Engineer: The target is a response regulator receiver domain-containing protein from Hyphomicrobiales: MPIAVLVVEDEALVRFDIADYLAENGFEVHEAASADQALKILEAVPEIRLLFTDIDMPGSMDGLKLSAAVRERWPPVRIIVTSGNRIAATADLPPGSLFVAKPYVPADIARSMQGLLTGGAV

The starting binder is a nanobody of 116 residues: QLQLVESGGGLVQAGGSLRLSCTASGSYRRIGWFRQGPGKEREFVAYITAKTGRIYYADSVKGRFTISRDNAKNTLYLQMNSLKSEDTAVYYCAAIALELKGIPVWGKGTRVTVSS

Structure prediction before any mutation:
């Protein structure tokens, strides 16, 4: 079965770009435009094993708060965080999470996801 | 430096047709059409992937709008048929550059007005 991932990104064209790349490379991709939508999807789709989230999102909950909530409520879910601000992003990352600086290459995200799965699955 | 130039907007009666064009001055991975109606947020209309040519439409335009591409001219088209007053908006072409950046490039937009 394909590995289910959740992509959280408020910019539609950016979200489509990474989501389509991951789908073309064998992932089952779920998409959210906000942290609130991401939480609803996680509640509805227990098969999700990876979260990829942008923390530069506007709104009531940013990607760092989302990442903390996910670590608390879904501990098996692996987390990758992206931001244009490395210093602010890395200060509060949940243990075992990866950080990817913007701009990113979608292939590197896919590679990071595979690395998290094989490292955790052994 | 990817640049996008839209053309083809105008005034049209309900039920009519328009064809929008977007010429790109560079390479991209994803390209599509978005629109912003009066007092509304910008919304997805249609897009096409550069490599595989997969096409997606918003439900509100499916069956009425057709996206197509001329690779020789590096030009994206949006054929809009059976236009409704709800289609009145500024239409934007937007793309993700082929390079490593995930930042979209936007055109300046072309206005479409559908009179009822």
């Amino acid at each position: 079965m394909p590995i289910a991932v959740l992509v959280v990104e408020d910019e539609a064209l950016v979200r489509f770009d990474i989501a389509d790349y991951l789908a073309e490379n064998g992932f089952e991709v779920h998409e959210a435009a906000s942290a609130d939508q991401a939480l609803k999807i996680l509640e509805a789709v227990p098969e999700i094993r990876l979260l990829f989230t942008d923390i530069d999102m506007p709104g009531s909950m940013d990607g760092l708060k989302l990442s903390a909530a996910v670590r608390e409520r879904w501990p098996p879910v692996r987390i990758i965080v992206t931001s244009g601000n490395r210093i602010a992003a890395t200060a509060d990352l949940p243990p075992g999470s990866l950080f990817v600086a913007k701009p990113y290459v979608p292939a590197d995200i896919a590679r990071s996801m595979q690395g998290l799965l094989t490292g955790g699955a052994v | 430096q990817l640049q996008l130039v839209e053309s083809g907007g105008g005034l049209v009666q309900a039920g009519g047709s328009l064809r929008l064009s977007c010429t790109a001055s560079g390479s991209y991975r994803r390209i599509g059409w978005f629109r912003q109606g009066p007092g509304k947020e910008r919304e997805f209309v249609a897009y096409i992937t550069a490599k595989t040519g997969r096409i997606y439409y918003a439900d509100s335009v499916k069956g009425r709008f057709t996206i197509s591409r001329d690779n020789a001219k590096n030009t994206l088209y949006l054929q809009m048929n059976s236009l409704k007053s709800e289609d009145t908006a500024v239409y934007y072409c937007a793309a993700i550059a082929l390079e490593l950046k995930g930042i979209p490039v936007w055109g300046k937009g072309t206005r479409v007005t559908v009179s009822s």

How does it sit on the target?

Analyst: The prediction cannot place it with any confidence. All the structures and binding effects here are computed, so treat them as plausible estimates rather than measurements. Residues are numbered sequentially along each chain, not by an antibody scheme.

Engineer: Does R30D in the binder favour or disfavour binding?

Analyst: It is predicted to do neither. A long, positive side chain becomes a short, negative one, and the binder's placement is uncertain with either, so there are no contacts to interpret. The starting design remains the incumbent, meaning the best so far.

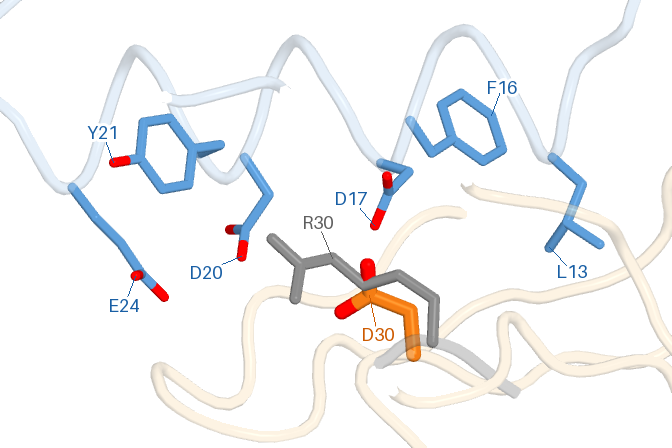
R30D, with the old side chain in gray, the new one in orange, and target residues including D17, D20 and Y21 in blue. Throughout, dashed lines are the polar contacts of just the one model drawn; the description keeps to bonds found in a majority of the models.

Engineer: Any binding benefit from R30S?

Analyst: Yes, a predicted benefit, and this design becomes the incumbent. With arginine the binder has no reliable placement, whereas with serine it docks and S30 forms a hydrogen bond to target D17. A small, neutral hydroxyl probably suits that carboxylate, where aspartate would bring a like charge and arginine may be too bulky.

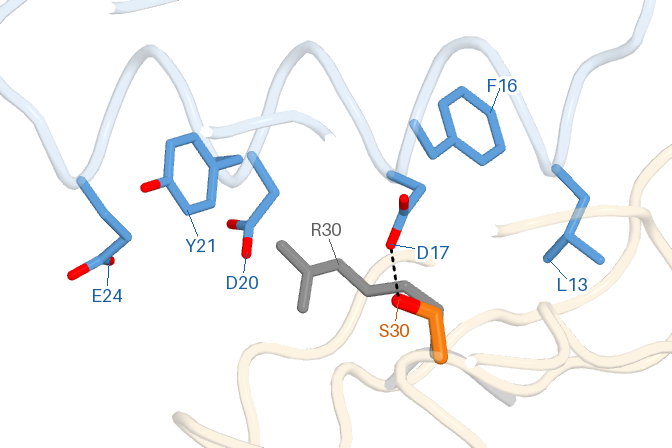
R30S, with target L13, F16, D17, D20, Y21 and E24.

Engineer: With S30 carried forward, is E99G good or bad news for binding?

Analyst: It's neutral news in the prediction. Neither the binder's glutamate nor the glycine replacing it keeps a lasting contact with the target, which may be why removing the side chain matters so little. The incumbent keeps E99.

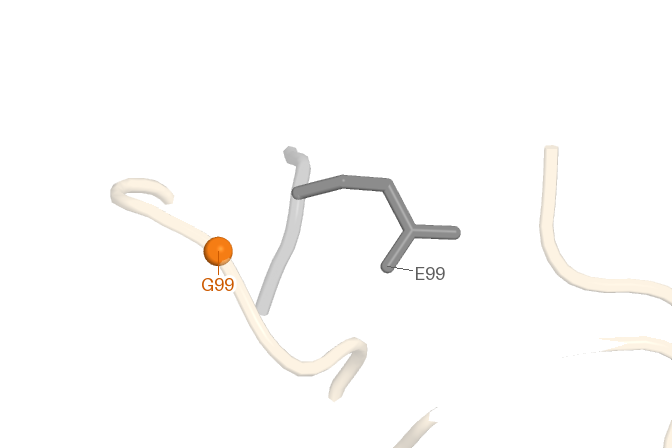
E99G, with the old binder laid onto the new pose and no target residue near enough to draw.

Engineer: Tell me plainly whether R29W helps or harms binding.

Analyst: It harms predicted binding. Binder R29 makes a salt bridge with target D17 and lies against both D17 and P106. With tryptophan, the binder's position becomes uncertain. Arginine offers a flexible stalk for packing and a positive tip for the acid, and a rigid, neutral ring probably cannot do both jobs. R29 stays.

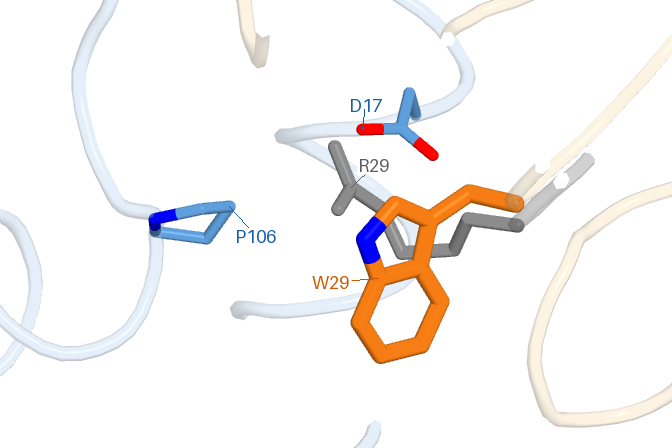
R29W, with target D17 and P106.

Engineer: Assess what A95R does to binding.

Analyst: Binding is expected to suffer. Binder A95 only grazes L13, on a target helix, and the arginine design has no dependable docking. The likely reading is that a long, charged side chain fits poorly so near a hydrophobic residue. The incumbent keeps its alanine.

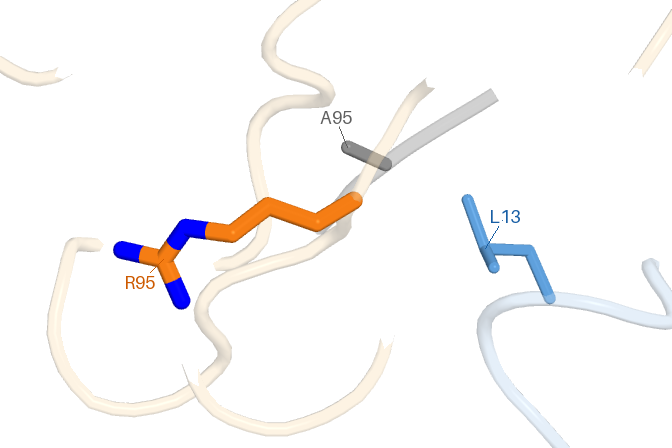
A95R, with target L13.

Engineer: Does Y56N favour or disfavour binding?

Analyst: It does neither, as modelled. Binder position 56 has no persistent contact with the target as tyrosine or as asparagine. Elsewhere, binder S30 and R54 settle against target D17 and D20 respectively, and binder K101 gains a hydrogen bond between its backbone and that of target Y104. The contacts don't explain why those gains bring no advantage. Y56 stays.

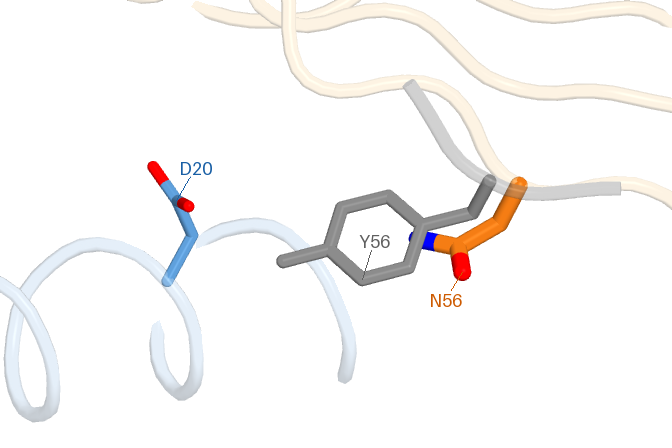
Y56N, with target D20.

Engineer: Any binding benefit from A94W?

Analyst: None. It's a large predicted liability. Like its neighbour, binder A94 just brushes target L13, and with tryptophan the binder no longer finds a reliable position. The big ring may crowd the interface or disturb the nanobody's own packing. A light contact need not mean there is room to fill, and A94 stays.

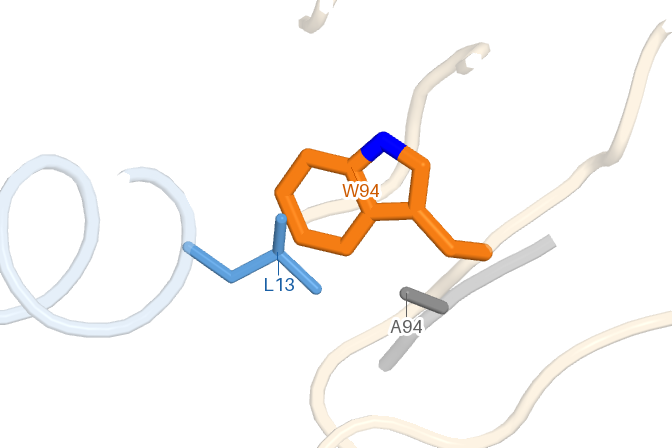
A94W, with target L13.

Engineer: Is I96V good or bad news?

Analyst: Bad news: predicted binding falls. Binder I96 rests against L13, V14 and D17 on the target helix. Valine keeps L13 and D17 but loses V14. Both side chains are branched and hydrophobic, so the reach of isoleucine's extra carbon seems to be what matters. The incumbent stands.

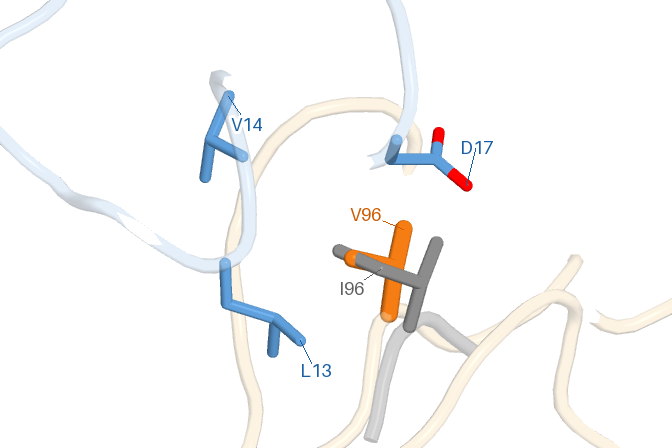
I96V, with target L13, V14 and D17.

Engineer: Plainly, does I96H help or harm?

Analyst: It harms binding in the prediction. Isoleucine's fit against target L13, V14 and D17 gives way to a complex too uncertain to read. Histidine has length, but it is flat and polar. Taken with valine, that suggests this spot needs both reach and an aliphatic shape, so I96 stays.

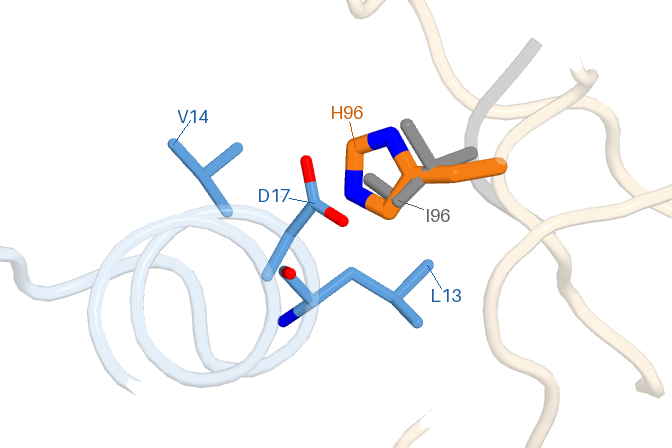
I96H, with target L13, V14 and D17.

Engineer: Assess the effect of K101F on binding.

Analyst: Computed binding is stable. Binder K101 leans on P103 in a target loop. Phenylalanine lies against target Y104 and P106 instead, and its backbone hydrogen bonds to the backbone of Y104. Binder I103 also picks up target K102, while binder R29 loses touch with target P106. The gains and losses may cancel, and the incumbent is unchanged.

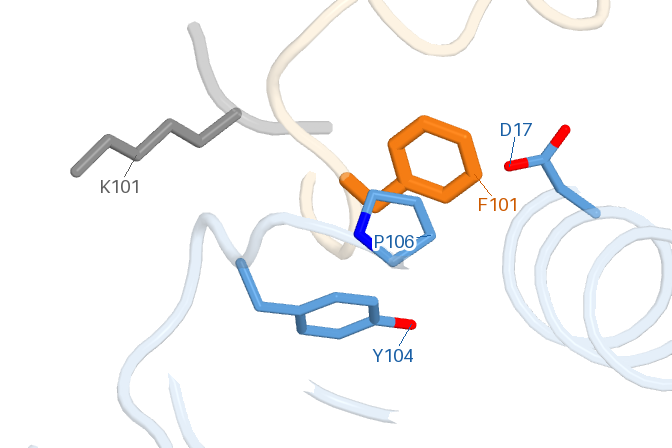
K101F, with the old binder laid onto the new pose beside target D17, Y104 and P106.

Engineer: Does S30T favour or disfavour binding?

Analyst: Neither, by the prediction. Threonine keeps the hydrogen bond to target D17 and adds packing against target L13 and D17. Meanwhile, binder Y47 loses its contact with L13 and its hydrogen bond to the D17 backbone. Either small hydroxyl residue seems to serve, with the extra methyl perhaps trading one contact for another. S30 stays.

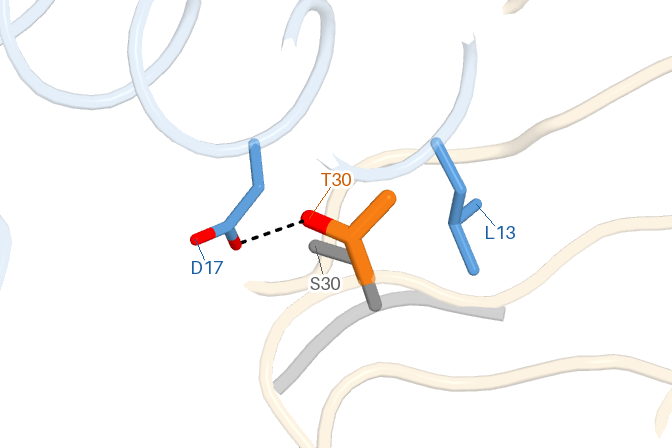
S30T, with target L13 and D17.

Engineer: Any binding benefit from K101S?

Analyst: Yes, a computed benefit, making this the incumbent, with R30S and K101S. Where lysine rests on target P103, serine hydrogen bonds to target D17, pairs backbone to backbone with target Y104, and nestles against Y104 and P106. Nearby, binder L100 meets target P103, binder G102 makes a backbone hydrogen bond to target K102, and binder I103 lies against that same lysine.

Phenylalanine also makes the Y104 backbone bond without improving the design, so that bond alone seems insufficient. Serine's advantage may be a hydroxyl that reaches D17 on a side chain small enough to let the loops draw together.

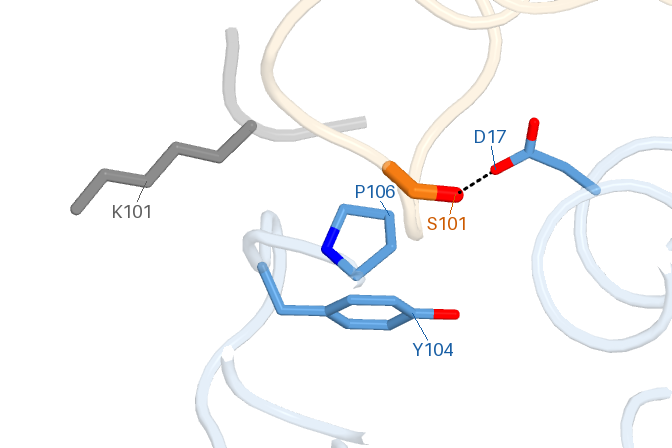
K101S, with the old binder laid onto the new pose beside target D17, Y104 and P106.

Engineer: On that incumbent, is G102E good or bad news?

Analyst: Neutral news for predicted binding. In place of glycine's backbone bond to target K102, glutamate sits against target V14 and Y104 and hydrogen bonds to the Y104 backbone. Binder S30 gains packing with target D17, binder Y47 a hydrogen bond to target D20, and binder P104 a contact with target L13. However, binder S101 loses its bonds to target D17 and Y104, and binder L100 leaves target P103. It looks like an exchange of comparable arrangements, and G102 stays.

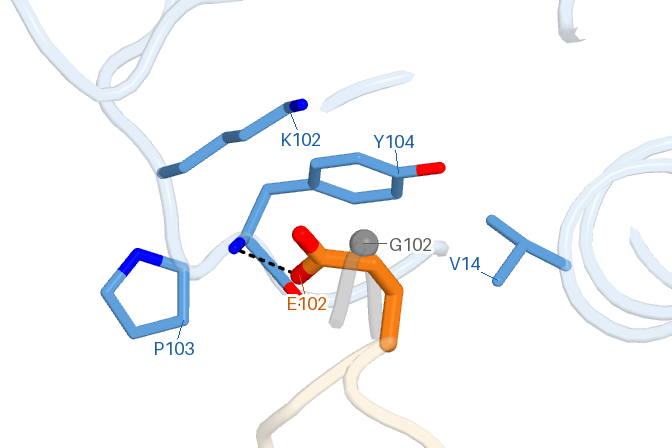
G102E, with target V14, K102, P103 and Y104.

Engineer: Tell me plainly whether R29Y helps or harms.

Analyst: It harms predicted binding severely. In this incumbent, binder R29 forms its salt bridge with target D17 and lies against target Y21. Tyrosine hardly reaches D17, and a new contact between binder I103 and target P103 does not compensate. Both aromatic replacements do worse than arginine, which points to the charge pairing as important. R29 stays.

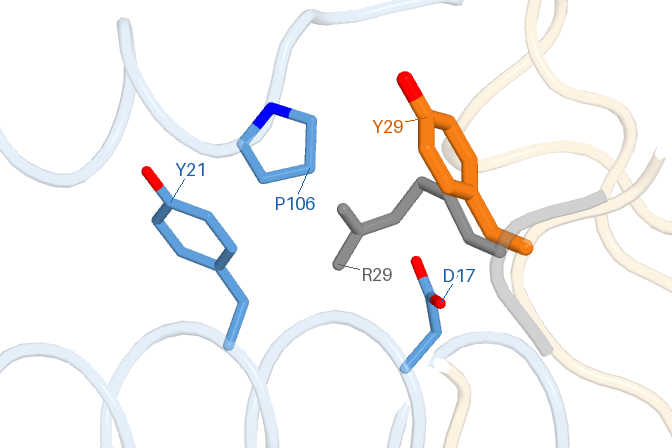
R29Y, with target D17, Y21 and P106.

Engineer: Assess how E99L affects binding.

Analyst: Binding is expected to hold steady. Glutamate and leucine alike only skim target Y104, V105 and P106, and an added contact between binder Y56 and target F16 brings no clear gain. Together with the glycine design, this suggests that the side chain at binder position 99 contributes little. The mutation is not carried forward.

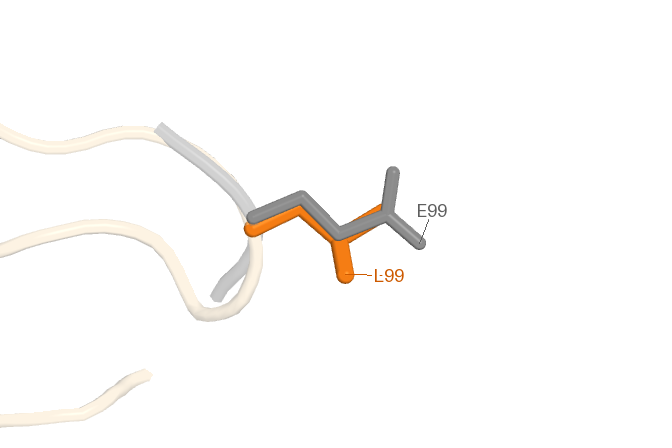
E99L, with no target residue near enough to draw.

Engineer: Does T49N favour or disfavour binding?

Analyst: It favours binding in the prediction, and this design becomes the incumbent. Binder T49 simply rests against target D20, whereas asparagine hydrogen bonds to it, perhaps because its amide carries a donor farther out than threonine's hydroxyl. Binder Y47 also gains a hydrogen bond to D20, binder Y56 meets target F16, and binder P104 meets target L13. Each of those accompanying contacts also appears in a neutral design, so the direct bond from N49 is a plausible source of the gain, though they may act together.

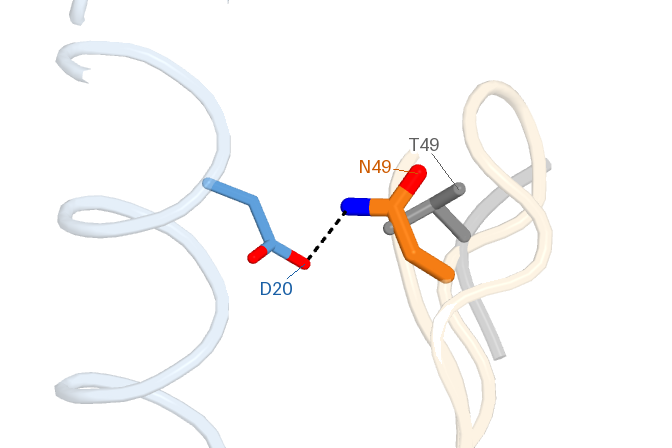
T49N, with target D20.

Engineer: Which design is best overall?

Analyst: The one carrying R30S, T49N and K101S. It ranks far above the start in predicted binding, and its interface is modelled with confidence. Its sequence is: QLQLVESGGGLVQAGGSLRLSCTASGSYRSIGWFRQGPGKEREFVAYINAKTGRIYYADSVKGRFTISRDNAKNTLYLQMNSLKSEDTAVYYCAAIALELSGIPVWGKGTRVTVSS

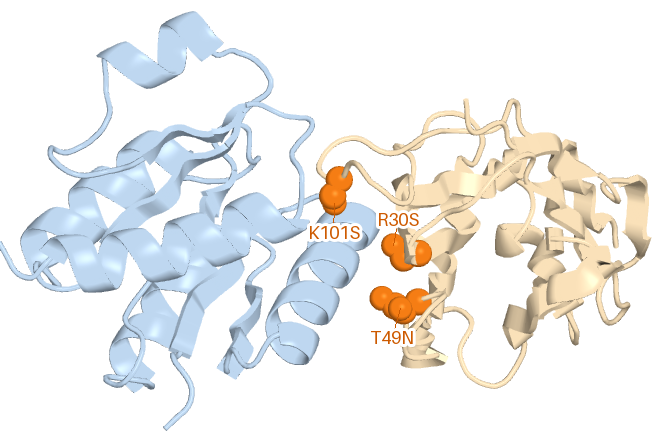
The whole final complex, with the target in pale blue, the binder in pale orange, and the side chains that differ from the start as orange spheres.

Engineer: What does this target want from a binder?

Analyst: The predictions favour hydrogen bond donors and well-placed positive charges along the target's acidic helix face. Target D17 takes the binder's R29 and small hydroxyl residues at positions 30 and 101. Target D20 takes hydrogen bonds from binder Y47 and N49 and a salt bridge from R54, while target E24 pairs with binder K51.

Beside those acids, target A12, L13, V14 and F16 form a hydrophobic patch, covered by binder F34, F44, Y47, Y56, I96 and P104. At position 96, isoleucine is preferred to valine or histidine. The target loop from K102 to Y104 meets binder L100, S101 and I103 through packing and backbone pairing. Many of these binder positions are never varied, so their roles rest on the modelled contacts alone.

The predictions argue against aromatic replacements for binder R29, bulky side chains at A94 or A95, and a shorter or polar residue at I96. They are indifferent to the mutations tried at 56, 99 and 102, even when new contacts appear. What they favour is a compact polar side chain within reach of a target acid, with the neighbouring hydrophobic packing preserved.